The binder covers a patch of a Bacteroidota thioredoxin made of a short helical stretch and nearby loops, meeting it with the second and third of its own helices.

Target sequence: MDWFQGSPQELEDAVSGSPISAFYISTENCNVCNSLRPKIVEFFSEKFPDVHLTIFRSELYPRWSAQNSIFTAPVLLIFADGKEAMRFGRSISFSELEEKLDRLQELMG

Starting minibinder, 94 residues: DDEIVRLFKELRRQLRAALREAEANPAPDPEDLHELRQYLSMLEALEALYRDAKDASERRKLRAALRQFYRVVSEALADLFGELRDHRRRRLRR

This is the structural model for those sequences.
């Protein structure tokens, strides 16, 4: 999965680019972020391929990050119809994430 | 508004002071400099968002965000000052 390299406007547009949009936010030189990232990529690619996942470093998008109160890393943000639905920090439970995403897709389907 | 103006000023003062101290280090850690500059950039983004806020609800959310940011930065600065003191102690012992 490639790091997002678009404009801040393109990042904002991605919030509503799919019915469910996911954002994994990292910082430079974050060992926890680097360890967790491949698990996040694998989880979405295997279990939720219809959810668009965007990965970026908060330092490169300070206005977006401030607007969404992202002051630490890692953060996984999930938007549904352009509104924040879920937020996870470094202590993510993939079983909880899966249960909540399944429910979210059912409610939207 | 007076509280929020004071918080922006205090954070800017602390970040600029920390950056000056880190830059005065003859062997500065580039990751520390990067981190401090990133915090200052985030503070500037919060200031711009607050200035451009359209209503009281948005301003209220931005006040909460600034208070959260203040806590994050204060903890990071405390850790950084601890590292700087450890580094200076090691050099003096040599």
């Amino acid at each position: 999965m490639d790091w997002f390299q678009g404009s801040p406007q393109e990042l904002e547009d991605a919030v509503s680019g799919s019915p469910i949009s996911a954002f994994y936010i990292s910082t430079e030189n974050c060992n926890v972020c680097n360890s967790l990232r491949p698990k996040i990529v694998e989880f979405f690619s295997e279990k939720f391929p219809d959810v668009h996942l965007t990965i970026f470093r908060s330092e490169l998008y300070p206005r977006w990050s401030a607007q969404n109160s992202i002051f630490t890393a890692p953060v996984l943000l999930i938007f549904a119809d352009g509104k924040e639905a879920m937020r996870f920090g470094r202590s993510i439970s993939f079983s909880e994430l899966e249960e909540k995403l399944d429910r979210l897709q059912e409610l939207m389907g | 508004d007076d509280e929020i103006v004071r918080l922006f000023k205090e954070l800017r003062r602390q970040l600029r002071a920390a950056l000056r101290e880190a830059e005065a280090n003859p062997a500065p850690d580039p990751e520390d400099l990067h981190e401090l500059r990133q915090y200052l950039s985030m503070l500037e983004a919060l200031e711009a968002l607050y200035r451009d806020a359209k209503d009281a609800s948005e301003r209220r959310k931005l006040r909460a965000a600034l208070r959260q940011f203040y806590r994050v930065v204060s903890e990071a600065l405390a850790d950084l000052f601890g590292e700087l003191r450890d580094h200076r102690r090691r050099r003096l012992r040599r």

All structures and binding effects here are computed and would need testing by experiment. Each mutant is compared with the parent sequence, the best design up to that point. Substitutions are always in the binder, and target residues are marked as such.

The first mutant has arginine in place of Leu49, a second-helix residue lying against target Arg63, Ala66 and Gln67. It is predicted to bind more weakly. No reliable binding arrangement emerges, perhaps because a positive charge replaces nonpolar packing beside the target's own arginine.

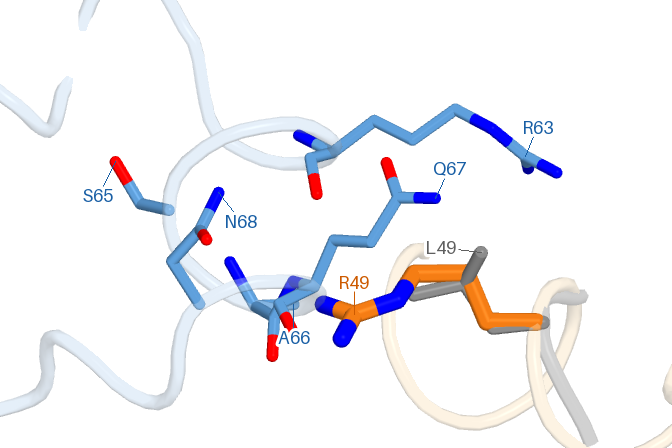
Arginine (orange) in place of Leu49 (gray), overlaid on the parent's pose, with target residues including Arg63, Ala66 and Gln67 in blue. Only one of the repeated predictions is pictured each time, with dashes for its possible hydrogen bonds; a bond that most other predictions lack is treated as absent in the text.

Arginine in place of Leu46 alters a second-helix contact with target Ala66 and Phe71. Predicted binding is about the same, and the parent sequence stays. The arginine keeps target Ala66 and hydrogen-bonds to the backbone of target Ile70. The binder shifts, gaining contacts with target Thr27, Cys30 and Thr72 while its Leu49 loses some packing, so gains may offset losses.

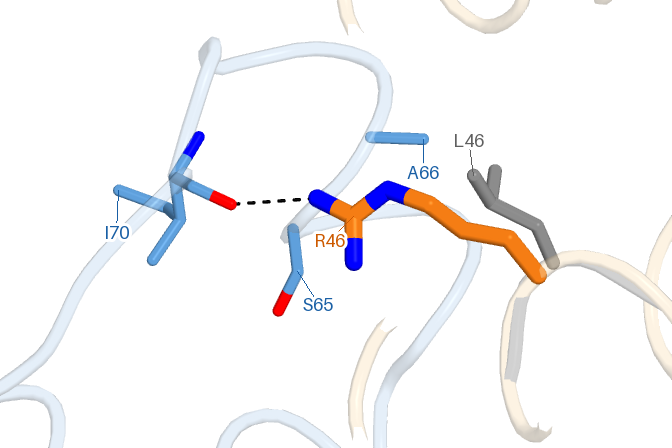
Arginine in place of Leu46, with the old binder laid onto the new pose, near target Ser65, Ala66 and Ile70.

On the third helix, tryptophan in place of Phe69 enlarges a ring that rests on target Phe71. This mutant underperforms in silico. Its placement becomes uncertain, suggesting that the larger ring fits poorly.

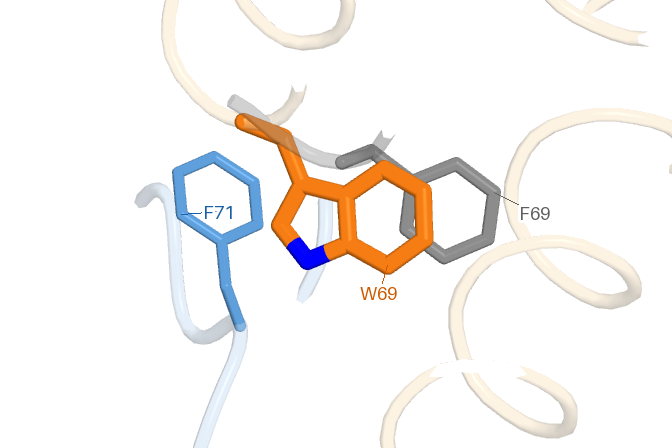
Tryptophan in place of Phe69, beside target Phe71.

Asparagine in place of His34, which meets target Glu28, comes with methionine in place of Ala65, which grazes target Ser69 and Phe71. The pair is predicted to bind more weakly. There is no dependable structure to show which substitution is responsible.

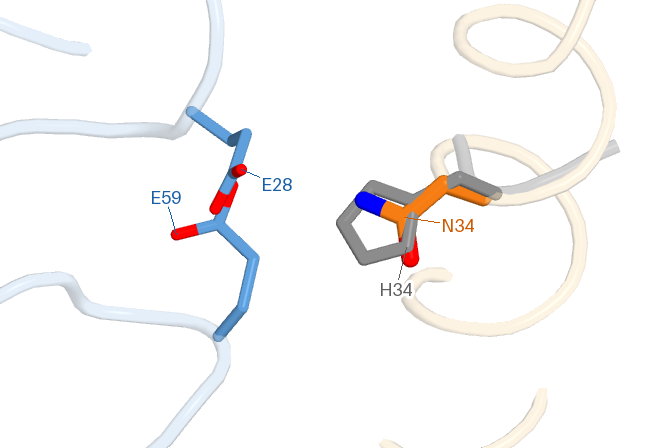
Asparagine in place of His34, overlaid on the parent's pose near target Glu28 and Glu59.

Threonine in place of Phe69 puts a small polar group where the ring meets target Phe71. Weaker binding is predicted. The binder finds no clear position, plausibly because threonine cannot supply the ring's broad packing surface.

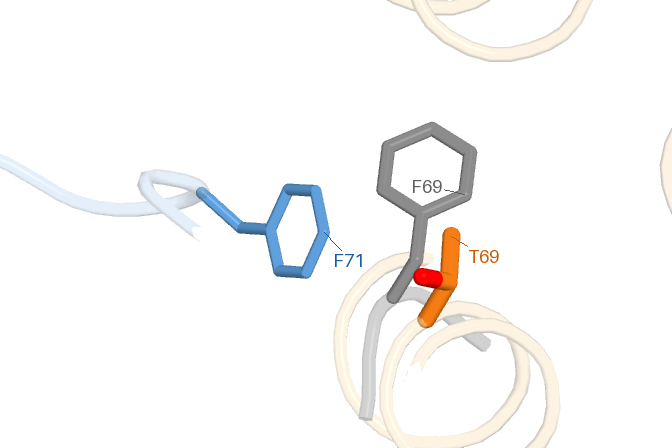
Threonine in place of Phe69, overlaid on the parent's pose beside target Phe71.

Another mutant combines proline in place of Asp52, which only brushes target Arg63, with asparagine in place of Phe69, a partner of target Phe71. It underperforms in silico, and the complex is poorly defined. Proline may disturb the second helix, and asparagine removes the aromatic ring; either could be the cause.

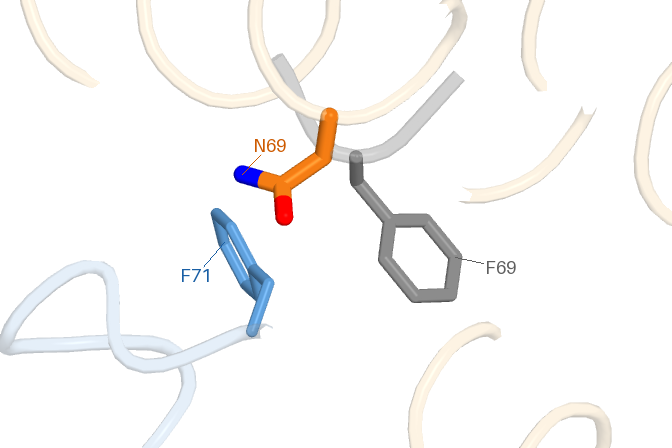
Asparagine in place of Phe69, overlaid on the parent's pose beside target Phe71.

Aspartate in place of Gln14, a first-helix residue without lasting target contact, accompanies isoleucine in place of Met42, which reaches from the second helix to target Ser65, Ala66 and Phe71. This mutant is predicted to bind far more tightly and becomes the parent sequence. Of those partners, Ile42 keeps only target Phe71, so the contacts do not explain the gain. A compact, less flexible side chain may help, but neither substitution is tested alone.

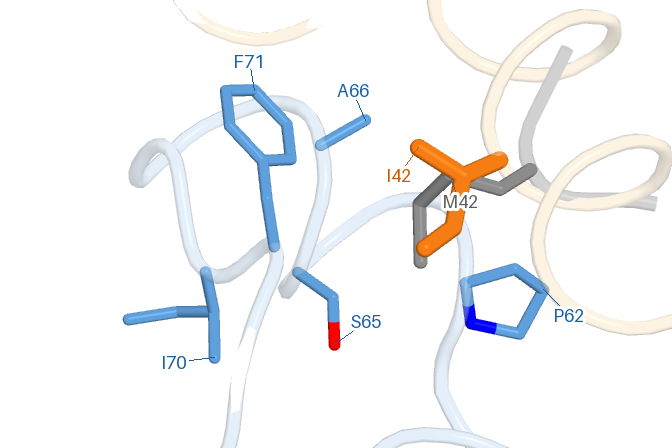
Isoleucine in place of Met42, among target Pro62, Ser65, Ala66, Ile70 and Phe71.

Next come methionine in place of Leu46, which sits against target Ala66 and Phe71, and tryptophan in place of Ala48, which scarcely reaches target Arg63. The mutant is predicted to bind far more weakly. No trustworthy pose results; the flexible methionine, the bulky tryptophan or both may upset the fit.

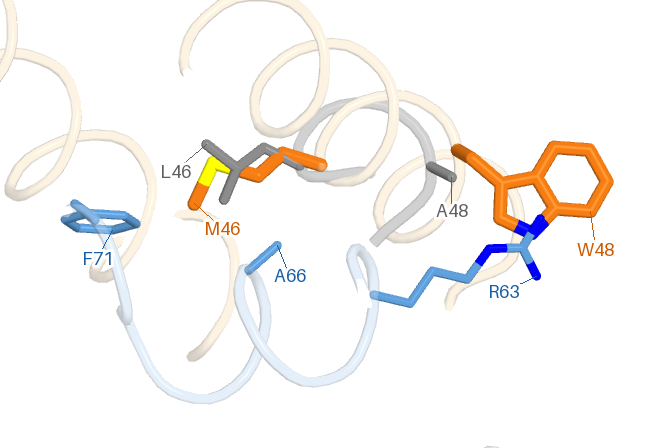
Methionine in place of Leu46 and tryptophan in place of Ala48, near target Arg63, Ala66 and Phe71.

Arginine in place of Gln68 changes a third-helix residue that leans on target Phe71. In silico, it underperforms. The arginine hydrogen-bonds to target Ser69, but both this position and binder Leu46 lose their packing against target Phe71, which the new bond apparently does not repay.

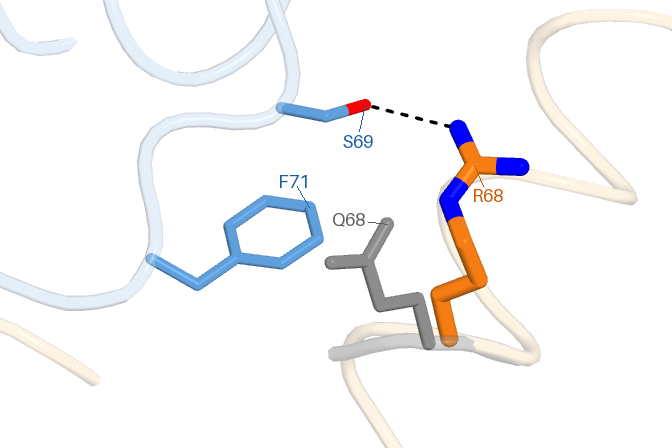
Arginine in place of Gln68, with target Ser69 and Phe71.

Alanine in place of Gln38 trims a second-helix side chain that hydrogen-bonds to target Ser58 and lies against target Glu59. The mutant outperforms in silico and is carried forward. Alanine hardly touches target Glu59, but binder Ala65 now packs against target Phe71. Glutamine may have suited this spot poorly despite its hydrogen bond, with its removal letting the helices settle.

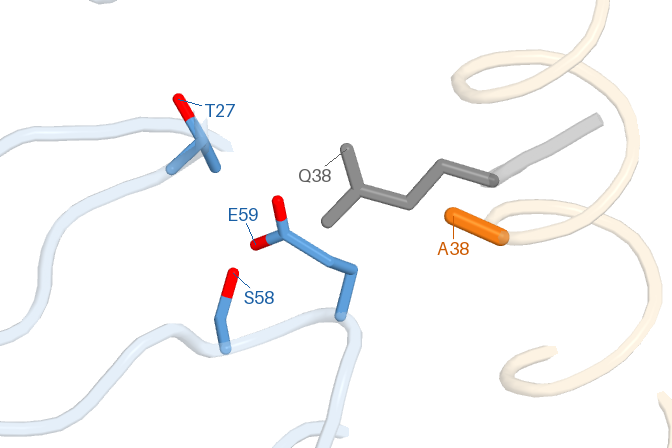
Alanine in place of Gln38, near target Thr27, Ser58 and Glu59.

Alanine in place of Val72 shortens a third-helix residue touching target Phe71 and Thr72. Much weaker binding is predicted. Alanine only skims target Phe71, probably leaving a gap that valine's methyl groups had filled.

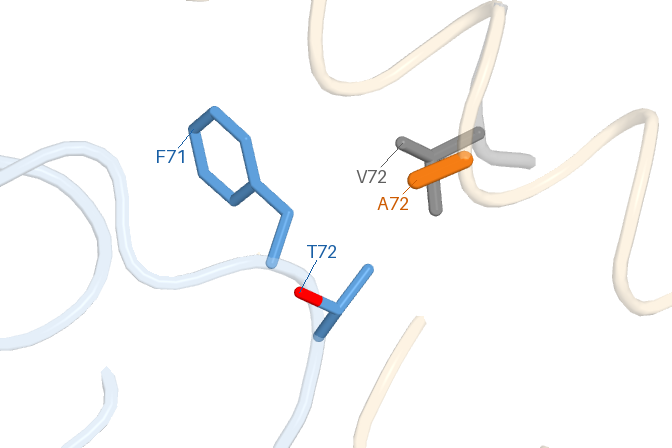
Alanine in place of Val72, with target Phe71 and Thr72.

Asparagine in place of Ile42 brings an amide to a site contacting target Pro62 and Phe71. This mutant underperforms badly in silico. It has no well-defined pose, likely because a polar group is costly to bury between nonpolar rings.

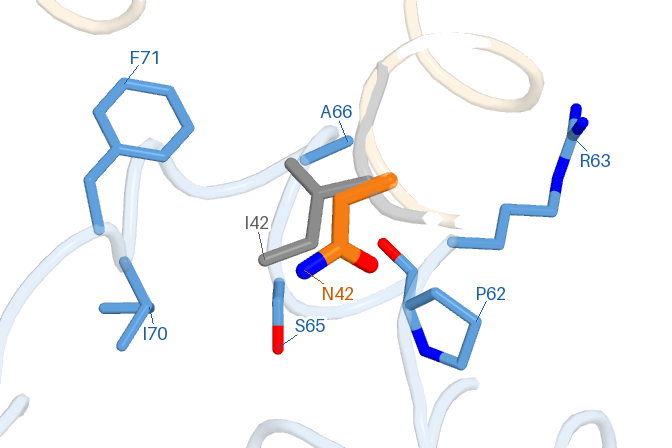
Asparagine in place of Ile42, overlaid on the parent's pose near target residues including Pro62 and Phe71.

Valine in place of Phe69 offers target Phe71 a smaller partner that is still nonpolar. It is predicted to bind far more weakly. The docking becomes uncertain, which suggests that this position needs phenylalanine's size and shape as well as its hydrophobicity.

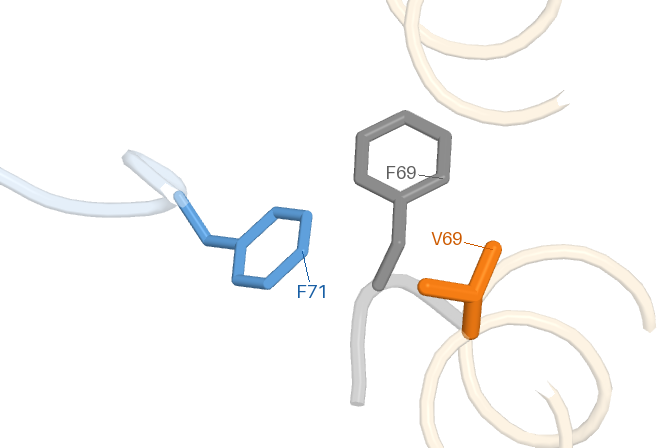
Valine in place of Phe69, beside target Phe71.

Methionine in place of Gln68 removes the amide from another neighbor of target Phe71. Predicted binding is essentially unchanged, so glutamine stays. Methionine preserves the contact that arginine lost, implying that packing matters more here than polarity.

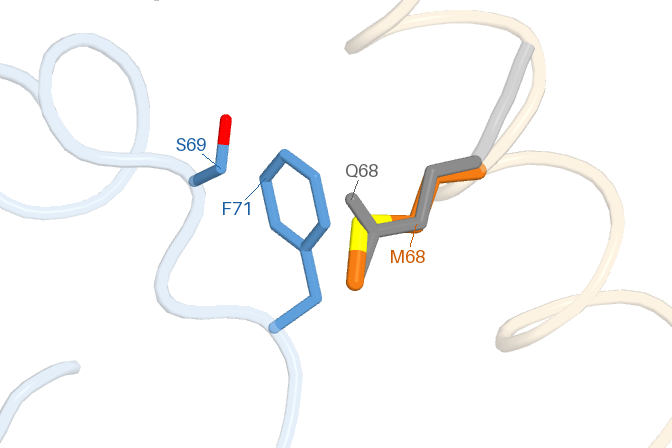
Methionine in place of Gln68, with target Ser69 and Phe71.

Methionine in place of Ser41, which touches target Pro62, is paired with leucine in place of Ile42, which touches target Pro62 and Phe71. The mutant roughly matches the parent sequence in silico and is not kept. Met41 still meets target Pro62, and Leu42 covers target Ser65, Ala66 and Phe71, while binder Ala65 loses its contact with that ring. The two packing arrangements appear comparable.

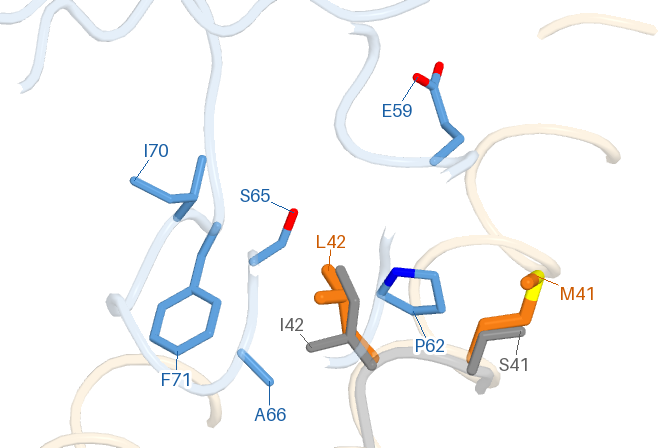
Methionine in place of Ser41 and leucine in place of Ile42, near target residues including Pro62, Ala66 and Phe71.

Lysine in place of Ile42 and tyrosine in place of Phe69 both alter partners of target Phe71, the former also touching target Pro62. Together they are predicted to bind far more weakly, and no convincing complex forms. A buried charge is a likely cause, though tyrosine's hydroxyl may contribute.

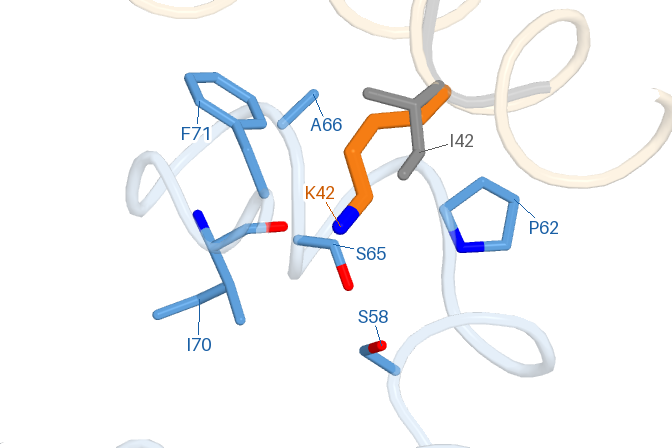
Lysine in place of Ile42, overlaid on the parent's pose near target residues including Pro62 and Phe71.

Histidine in place of Ala38 adds a ring where there is only faint contact with target Glu59. The mutant is predicted to bind more tightly and becomes the parent sequence. Histidine hydrogen-bonds to target Ser58 and packs against both it and target Glu59. Glutamine also bonded to that serine, so the advantage may lie in how the rigid ring fits.

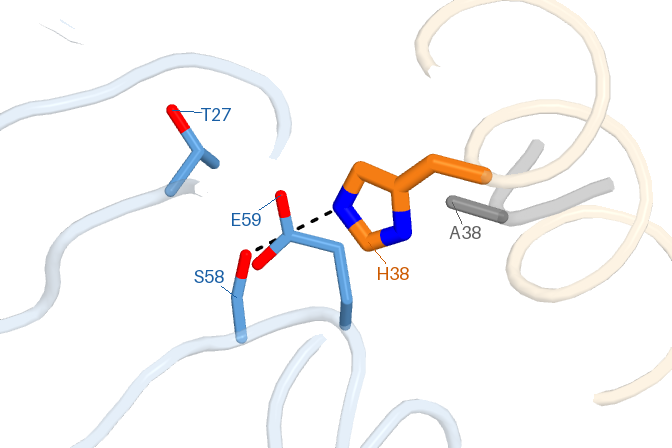
Histidine in place of Ala38, near target Thr27, Ser58 and Glu59.

Aspartate in place of Glu21 shortens a first-helix residue with no persistent target contact. Computed binding hardly moves, and glutamate stays. Aspartate likewise makes no regular contact and keeps the charge, which probably explains the tie.

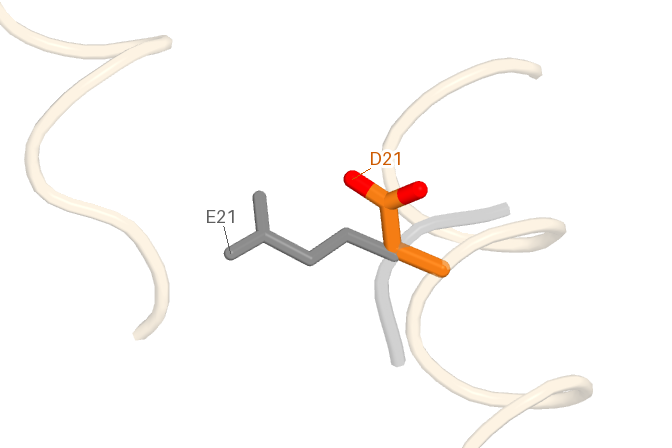
Aspartate in place of Glu21, with no target residue near enough to draw.

Methionine in place of Ile42, which contacts target Pro62 and Phe71, comes with asparagine in place of Asp52, which now forms a salt bridge with target Arg63. The mutant underperforms by a wide margin in silico. Methionine keeps isoleucine's partners and adds target Ser65 and Ala66, while asparagine loses hold of the target. The missing salt bridge, methionine's flexibility or both could be responsible.

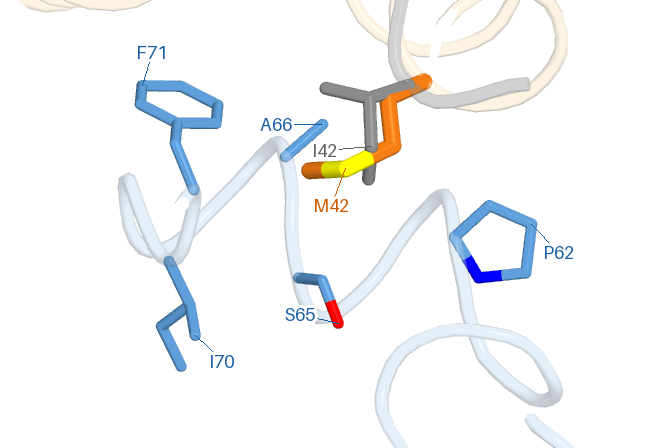
Methionine in place of Ile42, among target Pro62, Ser65, Ala66, Ile70 and Phe71.

The best design carries aspartate in place of Gln14, histidine in place of Gln38 and isoleucine in place of Met42. It is predicted to bind far more tightly than the starting design, with a confidently modelled interface.

Final sequence: DDEIVRLFKELRRDLRAALREAEANPAPDPEDLHELRHYLSILEALEALYRDAKDASERRKLRAALRQFYRVVSEALADLFGELRDHRRRRLRR

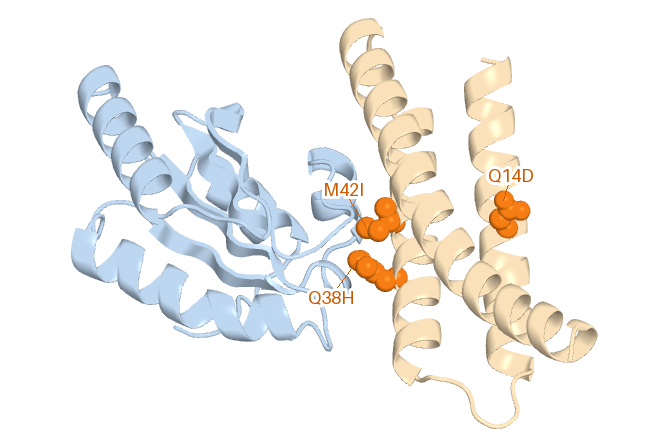
The final complex, with the target pale blue, the binder pale orange and the side chains that differ from the start as orange spheres.

The predictions favor a close-fitting, mostly nonpolar pocket around target Phe71, built from binder Ile42, Leu46, Ala65, Gln68, Phe69 and Val72. Position 69 does best with phenylalanine, position 72 with valine's bulk over alanine, and position 68 with a side chain that keeps its packing, such as glutamine or methionine. At position 42 the better designs have a branched hydrophobic residue, although each arrived with another substitution.

Along the target's helical stretch, the favored binder has His38 bonding to target Ser58, Ala45 against target Pro62, and a nonpolar Leu49 and acidic Asp52 beside target Arg63. Binder Glu31 and His34 cover the loop at target Asn29 and Glu28. The predictions argue against polar or charged groups at 42, arginine at 49 or 68, resizing the ring at 69, and shrinking 72. They favor a hydrogen bond when it comes with good packing.